Lecture notes: replacing side chains in a minibinder against an amidase

The target is an amidase from Pseudomonadota, and the binder is a minibinder of 65 residues.

Target sequence: MTRALDDAALMMKHLARADWRDATSLPPAELDWALQAADVRGLRIGLQLDAGCGLRPEAEVRDAVCAAAQRFAEAGAEIVEVTPILDSELLDGLDKFWRARLWAELENLPAERRERVLPYIFQWAEAGAQVSGVDAVRGFNRTFEMRKRAAAQFQGIDFLLSPTNQIASFPAEFAAPTNDPARPFEHIGFTVPWNMSEQPALSINCGFTAAGMPIGLQIVGPRFADIEVLRLGRAWEEWRGAPPQWPQPPAGS

Starting binder sequence, the first parent sequence: SQVLAVFNSGRKIIVAFRDDGKIYVKVIKKRTGRSYLYDEDGDLVEEEDGNPLDSPFAYSFVVHS

Every structure, contact and change in binding described here is computed, resting on how a structure prediction model rates each variant's interface, and none of it has been measured.

The first step makes three replacements in the binder: glutamate 40 to aspartate, phenylalanine 57 to tryptophan and valine 63 to isoleucine. Predicted binding stays about level, so the parent sequence is kept. Residue 57 sits on the binder's helix, and both Phe57 and Trp57 pack against the target's Tyr120, Ile121, Trp124, Pro184 and Phe185. A large aromatic side chain probably suits this mostly nonpolar surface in either form. Ile63, on the same helix, gains packing on target Thr164, while Asp40, in a loop, loses slight contact with target Leu10 and Lys13.

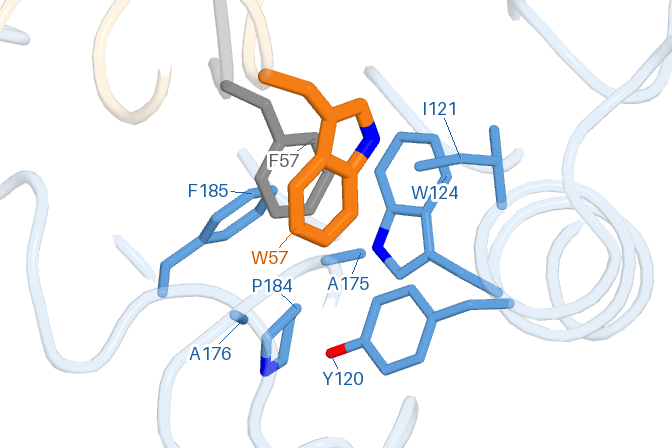
Close-up of phenylalanine 57 to tryptophan, with the old side chain gray, the new one orange, and target residues including Tyr120, Trp124 and Phe185 blue. Here and below, any dashes link polar atoms that lie close in one sampled model; only those that persist from model to model count as bonds in the text.

Next come asparagine 8 to tryptophan, tyrosine 38 to serine and glutamate 40 to glutamine. The modelled interface deteriorates, and the parent sequence stands. On the binder's first strand, Asn8 hydrogen-bonds to target Asn195. Trp8 loses that bond and packs on target Ala201 and Ser203 instead, though the strand's backbone pairing with Ala201 survives. Trading a polar contact for bulk may be costly here, but the three replacements can't be separated. Ser38 still reaches target His14, and Gln40 touches what Glu40 touched.

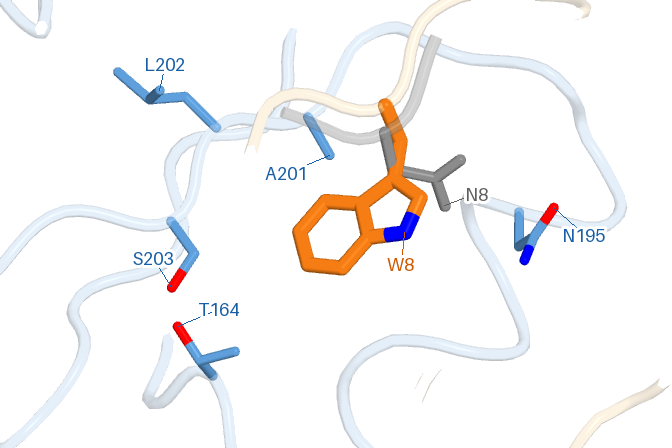
Close-up of asparagine 8 to tryptophan, with target residues including Asn195, Ala201 and Ser203.

Another step combines phenylalanine 7 to tyrosine, arginine 18 to glycine and phenylalanine 57 to methionine. It brings a large predicted loss, and the parent sequence is retained. The model no longer places this variant reliably, so its new contacts can't be read. In the parent, Phe7 on the first strand is buried among target residues such as Met11, Leu202, Val229 and Leu230, and Phe57 fills its largely aromatic site. Tyrosine's added polar group may fit poorly among those nonpolar neighbors, but any of the three replacements could be responsible.

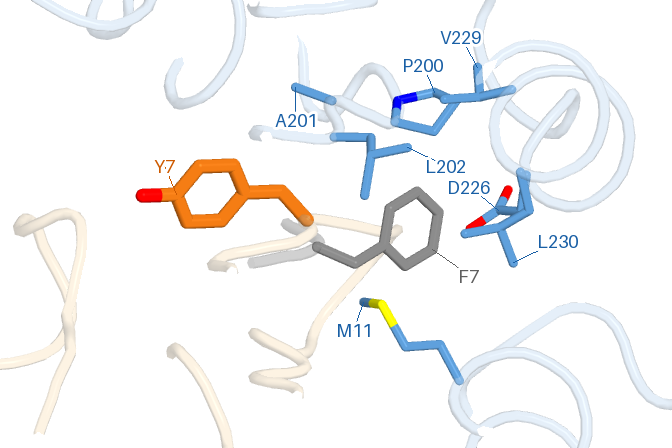
Close-up of phenylalanine 7 to tyrosine, the variant laid onto the earlier design's pose, with target residues including Met11, Leu202, Val229 and Leu230.

Position 7 changes differently in the following step: phenylalanine 7 to leucine, with tyrosine 38 to phenylalanine and valine 63 to leucine. This trio is predicted to boost binding, and all three replacements carry forward into a new parent sequence. Leu7 touches less of the target than Phe7 did, keeping Leu202 and Leu230, so contact count doesn't explain the gain. Leu63 newly packs on target Thr164, and binder Lys12 forms a salt bridge with target Asp19 as Lys29 gives one up. Phe38 only grazes His14. Leucine's smaller nonpolar side chain may simply sit more easily at position 7.

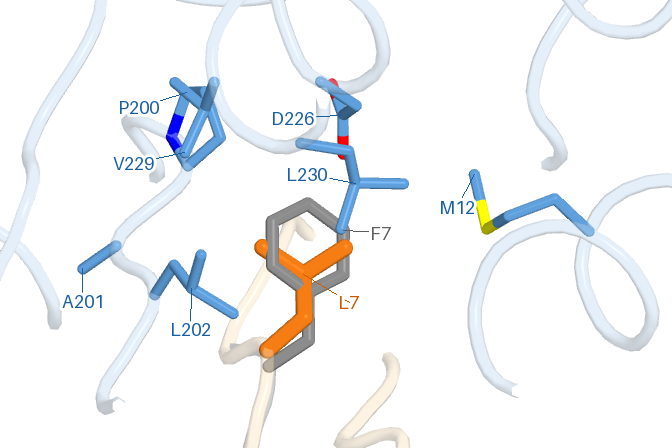
Close-up of phenylalanine 7 to leucine, with target residues including Ala201, Leu202, Val229 and Leu230.

From this parent, isoleucine 14 becomes phenylalanine, phenylalanine 38 becomes leucine and phenylalanine 57 becomes threonine. The step gives a predicted loss, and the parent sequence is unchanged. Thr57 keeps only target Phe185 from Phe57's broad set of partners, and binder Pro56 beside it lets go of Trp124. Threonine is probably too small and too polar to fill this site. Phe14, on the second strand, moves from target Met11 to Met12 and Leu15, while Leu38 packs on Leu15, so new contacts there don't rescue the design.

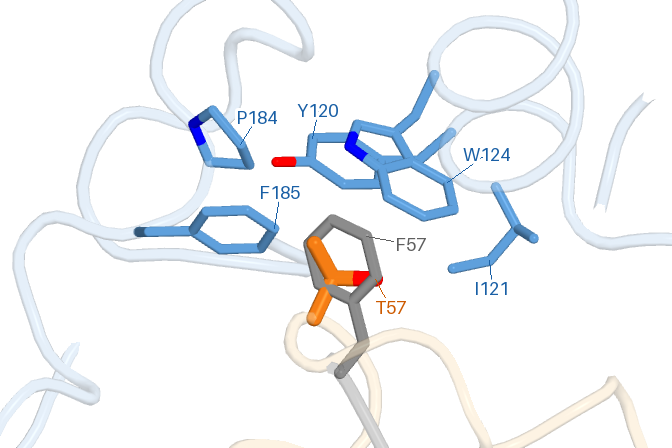
Close-up of phenylalanine 57 to threonine, with target residues including Tyr120, Trp124 and Phe185.

The binder's helix then takes three replacements at once: phenylalanine 57 to leucine, leucine 63 to glutamine and histidine 64 to glutamate. Binding is predicted to diminish, and the parent sequence remains. Leu57 holds Tyr120, Trp124 and Phe185 but loses Ile121 and Pro184. Gln63 has only faint contact with Thr164 and Asn165, and Glu64 gives up histidine's packing on target Phe170. The likely cause is thinner nonpolar and aromatic packing along the helix, with no single replacement identifiable as the culprit.

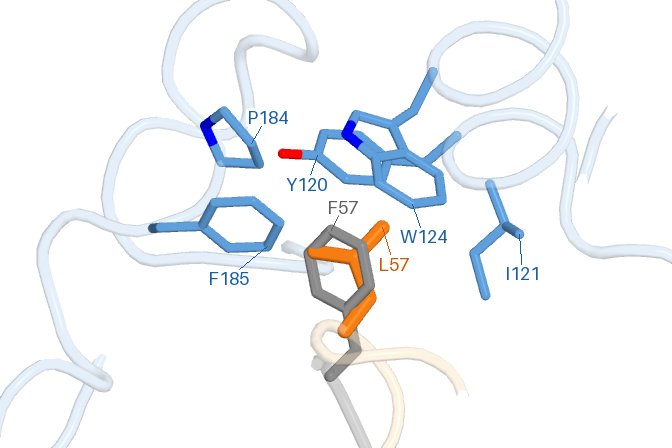
Close-up of phenylalanine 57 to leucine, with target residues including Tyr120, Ile121, Trp124 and Pro184.

Glycine 10 to serine, arginine 11 to leucine and tyrosine 59 to arginine make up another step, which leaves the modelled interface about as it was. The parent sequence is kept. On the helix, Arg59 exchanges tyrosine's packing on target Thr191 for a hydrogen bond to Asn195 and packing on it. Leu11 shifts from target Thr24 to Arg21, and Ser10 grazes Glu198 just as glycine did. The new polar contact may offset lost packing, including that of Leu63 on Thr164.

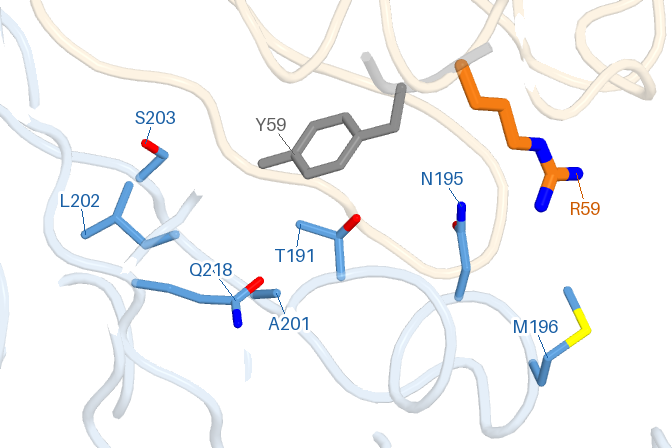
Close-up of tyrosine 59 to arginine, with target residues including Thr191 and Asn195.

The step after that pairs valine 25 to leucine with glutamate 47 to arginine and aspartate 49 to glutamine. Predicted binding hardly moves, and the parent sequence stays. Val25, on the third strand, has no steady target contact, whereas the longer Leu25 packs on target Leu10, Met11 and His14. Residues 47 and 49 make no steady contact before or after. The salt bridge between binder Lys12 and target Asp19 disappears, which may cancel what leucine adds.

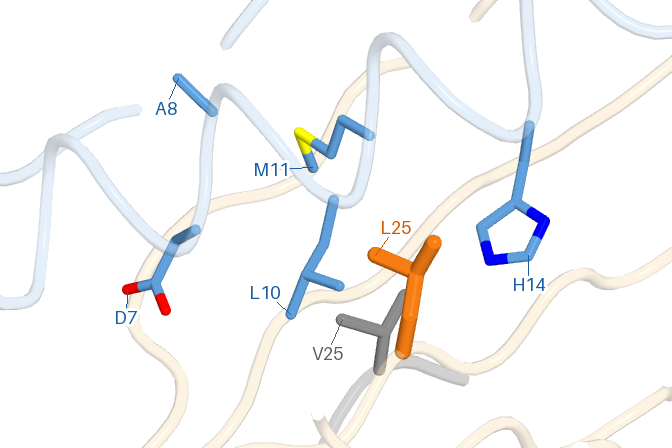
Close-up of valine 25 to leucine, with target residues including Leu10, Met11 and His14.

Tyrosine 36 to glutamine, glutamate 40 to isoleucine and glycine 42 to glutamate are tried together, for a predicted loss. The parent sequence is not replaced. Ile40 gains packing on target Asp7 and Met11. At loop residue 42, however, the glycine's backbone hydrogen bond to target Arg17 is gone, and Glu42 only brushes Met11 and His14. Losing that bond may outweigh the added packing. Gln36 drops a slight touch on target Arg21.

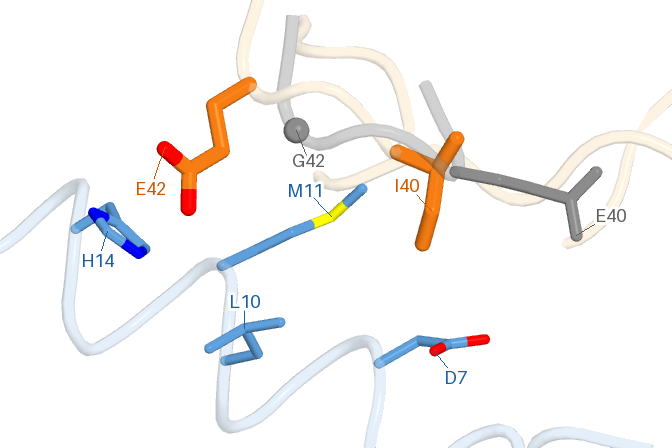
Close-up of glycine 42 to glutamate and glutamate 40 to isoleucine, with target residues Asp7, Leu10, Met11 and His14.

Now isoleucine 23 becomes proline, valine 25 threonine and tyrosine 36 leucine. The predicted loss is large, and the parent sequence holds. The model gives no dependable placement, so the new contacts say nothing. In the parent, Ile23 lies on the third strand and packs on target Asp7. Proline generally fits badly inside a strand, which makes it a plausible cause, though not an isolated one.

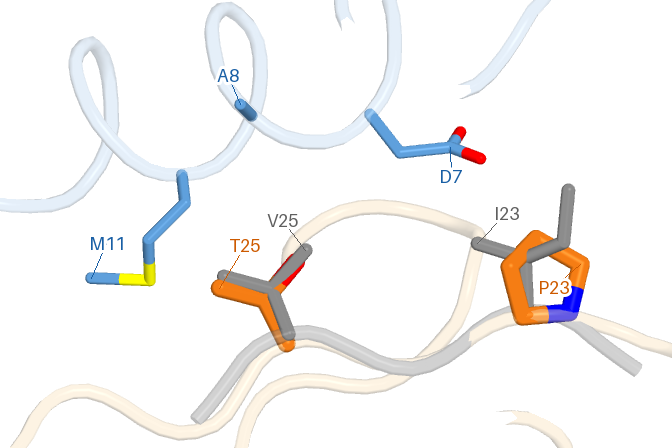
Close-up of valine 25 to threonine and isoleucine 23 to proline, the variant laid onto the earlier design's pose, with target residues Asp7, Ala8 and Met11.

A further step replaces serine 9 with glutamate, arginine 18 with proline and asparagine 51 with histidine. The modelled interface deteriorates, and the parent sequence is retained. Ser9, in a loop, hydrogen-bonds to target Asp226 and packs on Pro200. Glu9 loses both and sets its negative charge near that of Asp226, so repulsion is a likely contributor. Pro18 makes no steady contact, as with arginine, and His51 loses a slight touch on target Arg116.

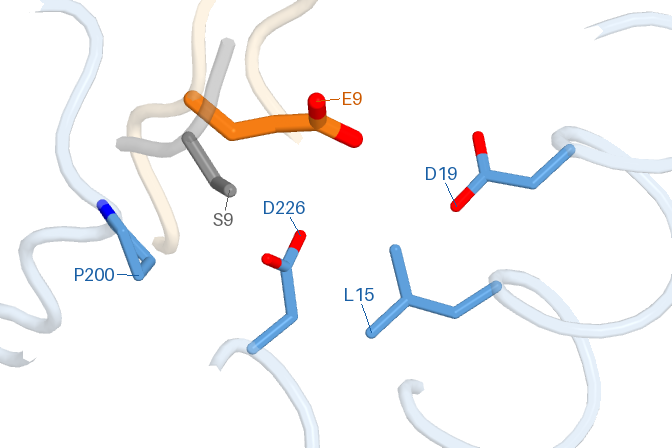
Close-up of serine 9 to glutamate, with target residues including Pro200 and Asp226.

The next three replacements are glycine 10 to arginine, arginine 18 to tryptophan and aspartate 43 to glutamate. They bring a predicted gain, and all three join the parent sequence. Loop residue Arg10 forms a salt bridge with target Glu198, despite lying near the like-charged Arg223. On the second strand, Trp18 packs on target Arg3 and Pro247, where Arg18 had no steady contact. Opposite charge and a broad aromatic surface probably both help, but their shares are unknown. Glu43 loses only a slight touch on target Arg17.

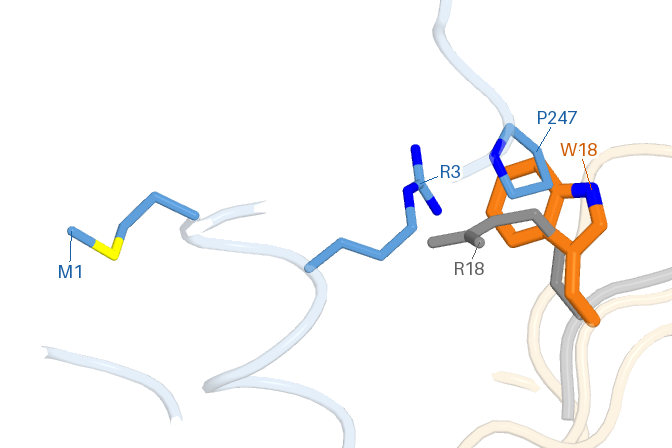
Close-up of arginine 18 to tryptophan, with target residues Met1, Arg3 and Pro247.

With that parent, arginine 11 changes to methionine, glutamate 40 to methionine and asparagine 51 to histidine. Binding is predicted to weaken, and the parent sequence is unchanged. Both Arg11 and Glu40 are in salt bridges, with target Asp22 and Arg3 respectively, and uncharged methionine can keep neither. His51 gains a hydrogen bond to the backbone of target Arg116, yet the design still fares worse. The lost charge pairs, along with Arg10's to Glu198, are the likeliest reason.

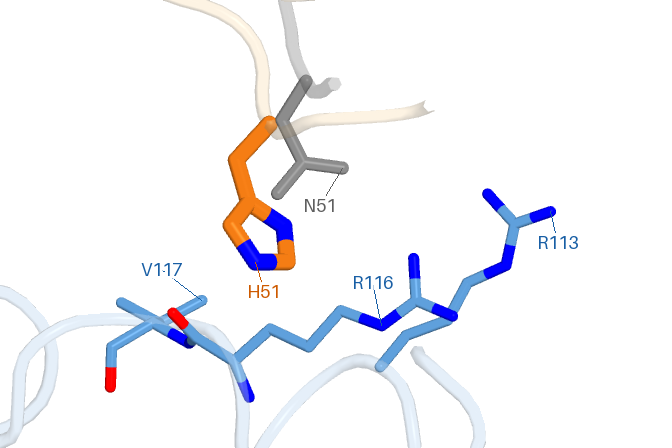
Close-up of asparagine 51 to histidine, with target residues Arg113, Arg116 and Val117.

Another step joins asparagine 8 to serine, lysine 12 to tyrosine and serine 60 to glutamine, with a predicted loss, and the parent sequence stays. Ser8 keeps the backbone pairing with target Ala201 but not the hydrogen bond to Asn195. Tyr12 still packs on target Leu15 but, being uncharged, loses lysine's salt bridge with Asp19. Gln60, on the helix, trades a hydrogen bond to target His187 for others to Asn165 and Thr191. The whole binder also shifts, so the loss can't be pinned to one residue.

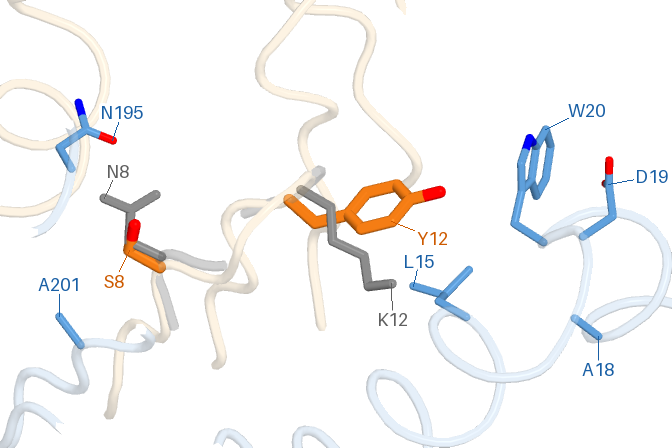
Close-up of asparagine 8 to serine and lysine 12 to tyrosine, with target residues including Leu15, Asp19 and Asn195.

Asparagine 8 to serine and serine 60 to glutamine then appear with alanine 16 to valine. The modelled interface is worse than the parent's, which is kept. Ser8 lacks the hydrogen bond to target Asn195, probably because its side chain is shorter. Gln60 makes the same exchange of partners as before, and Val16 adds packing on target Asp7 while keeping Met11. Extra contacts at 16 and 60 evidently don't make up the difference.

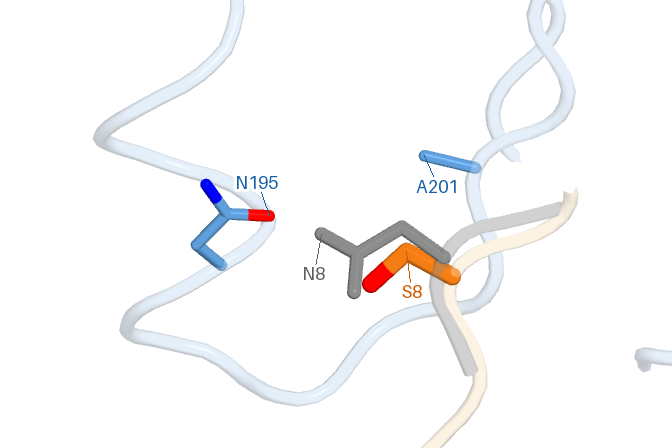
Close-up of asparagine 8 to serine, with target residues Asn195 and Ala201.

The overall best is therefore the parent sequence carrying Leu7, Arg10, Trp18, Phe38, Glu43 and Leu63, with a predicted gain over the start.

Final binder sequence: SQVLAVLNSRRKIIVAFWDDGKIYVKVIKKRTGRSYLFDEDGELVEEEDGNPLDSPFAYSFVLHS

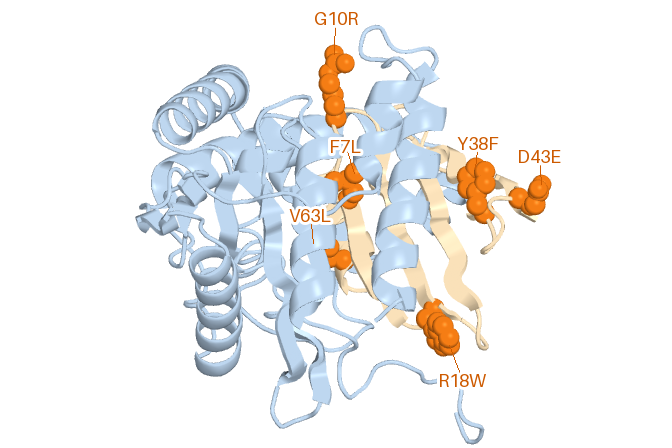
The whole final complex, with the target pale blue, the binder pale orange and the side chains that differ from the start shown as orange spheres.

What this target wants, as far as the predictions go, is a nonpolar core with well-placed polar and charged contacts around it. They favor a large aromatic residue at 57: tryptophan holds level, while leucine, threonine and methionine all appear in weaker designs. They favor leucine at 7, facing Leu202 and Leu230, and leucine at 63, against Thr164. At 8, asparagine looks worth keeping for Asn195, since both tryptophan and serine lose that bond in weaker designs. Near Asp226, position 9 suits a small polar residue and not an acid. Arginine at 10, facing Glu198, and tryptophan at 18, against Arg3 and Pro247, are favored as a pair. Lysine at 12 and an acid at 40 match opposite charges on the target, though losing the lysine's bridge is not always costly. The predictions also advise against proline at 23 and against replacing glycine 42. Most of these replacements were made in groups, so each lesson about a single position remains tentative.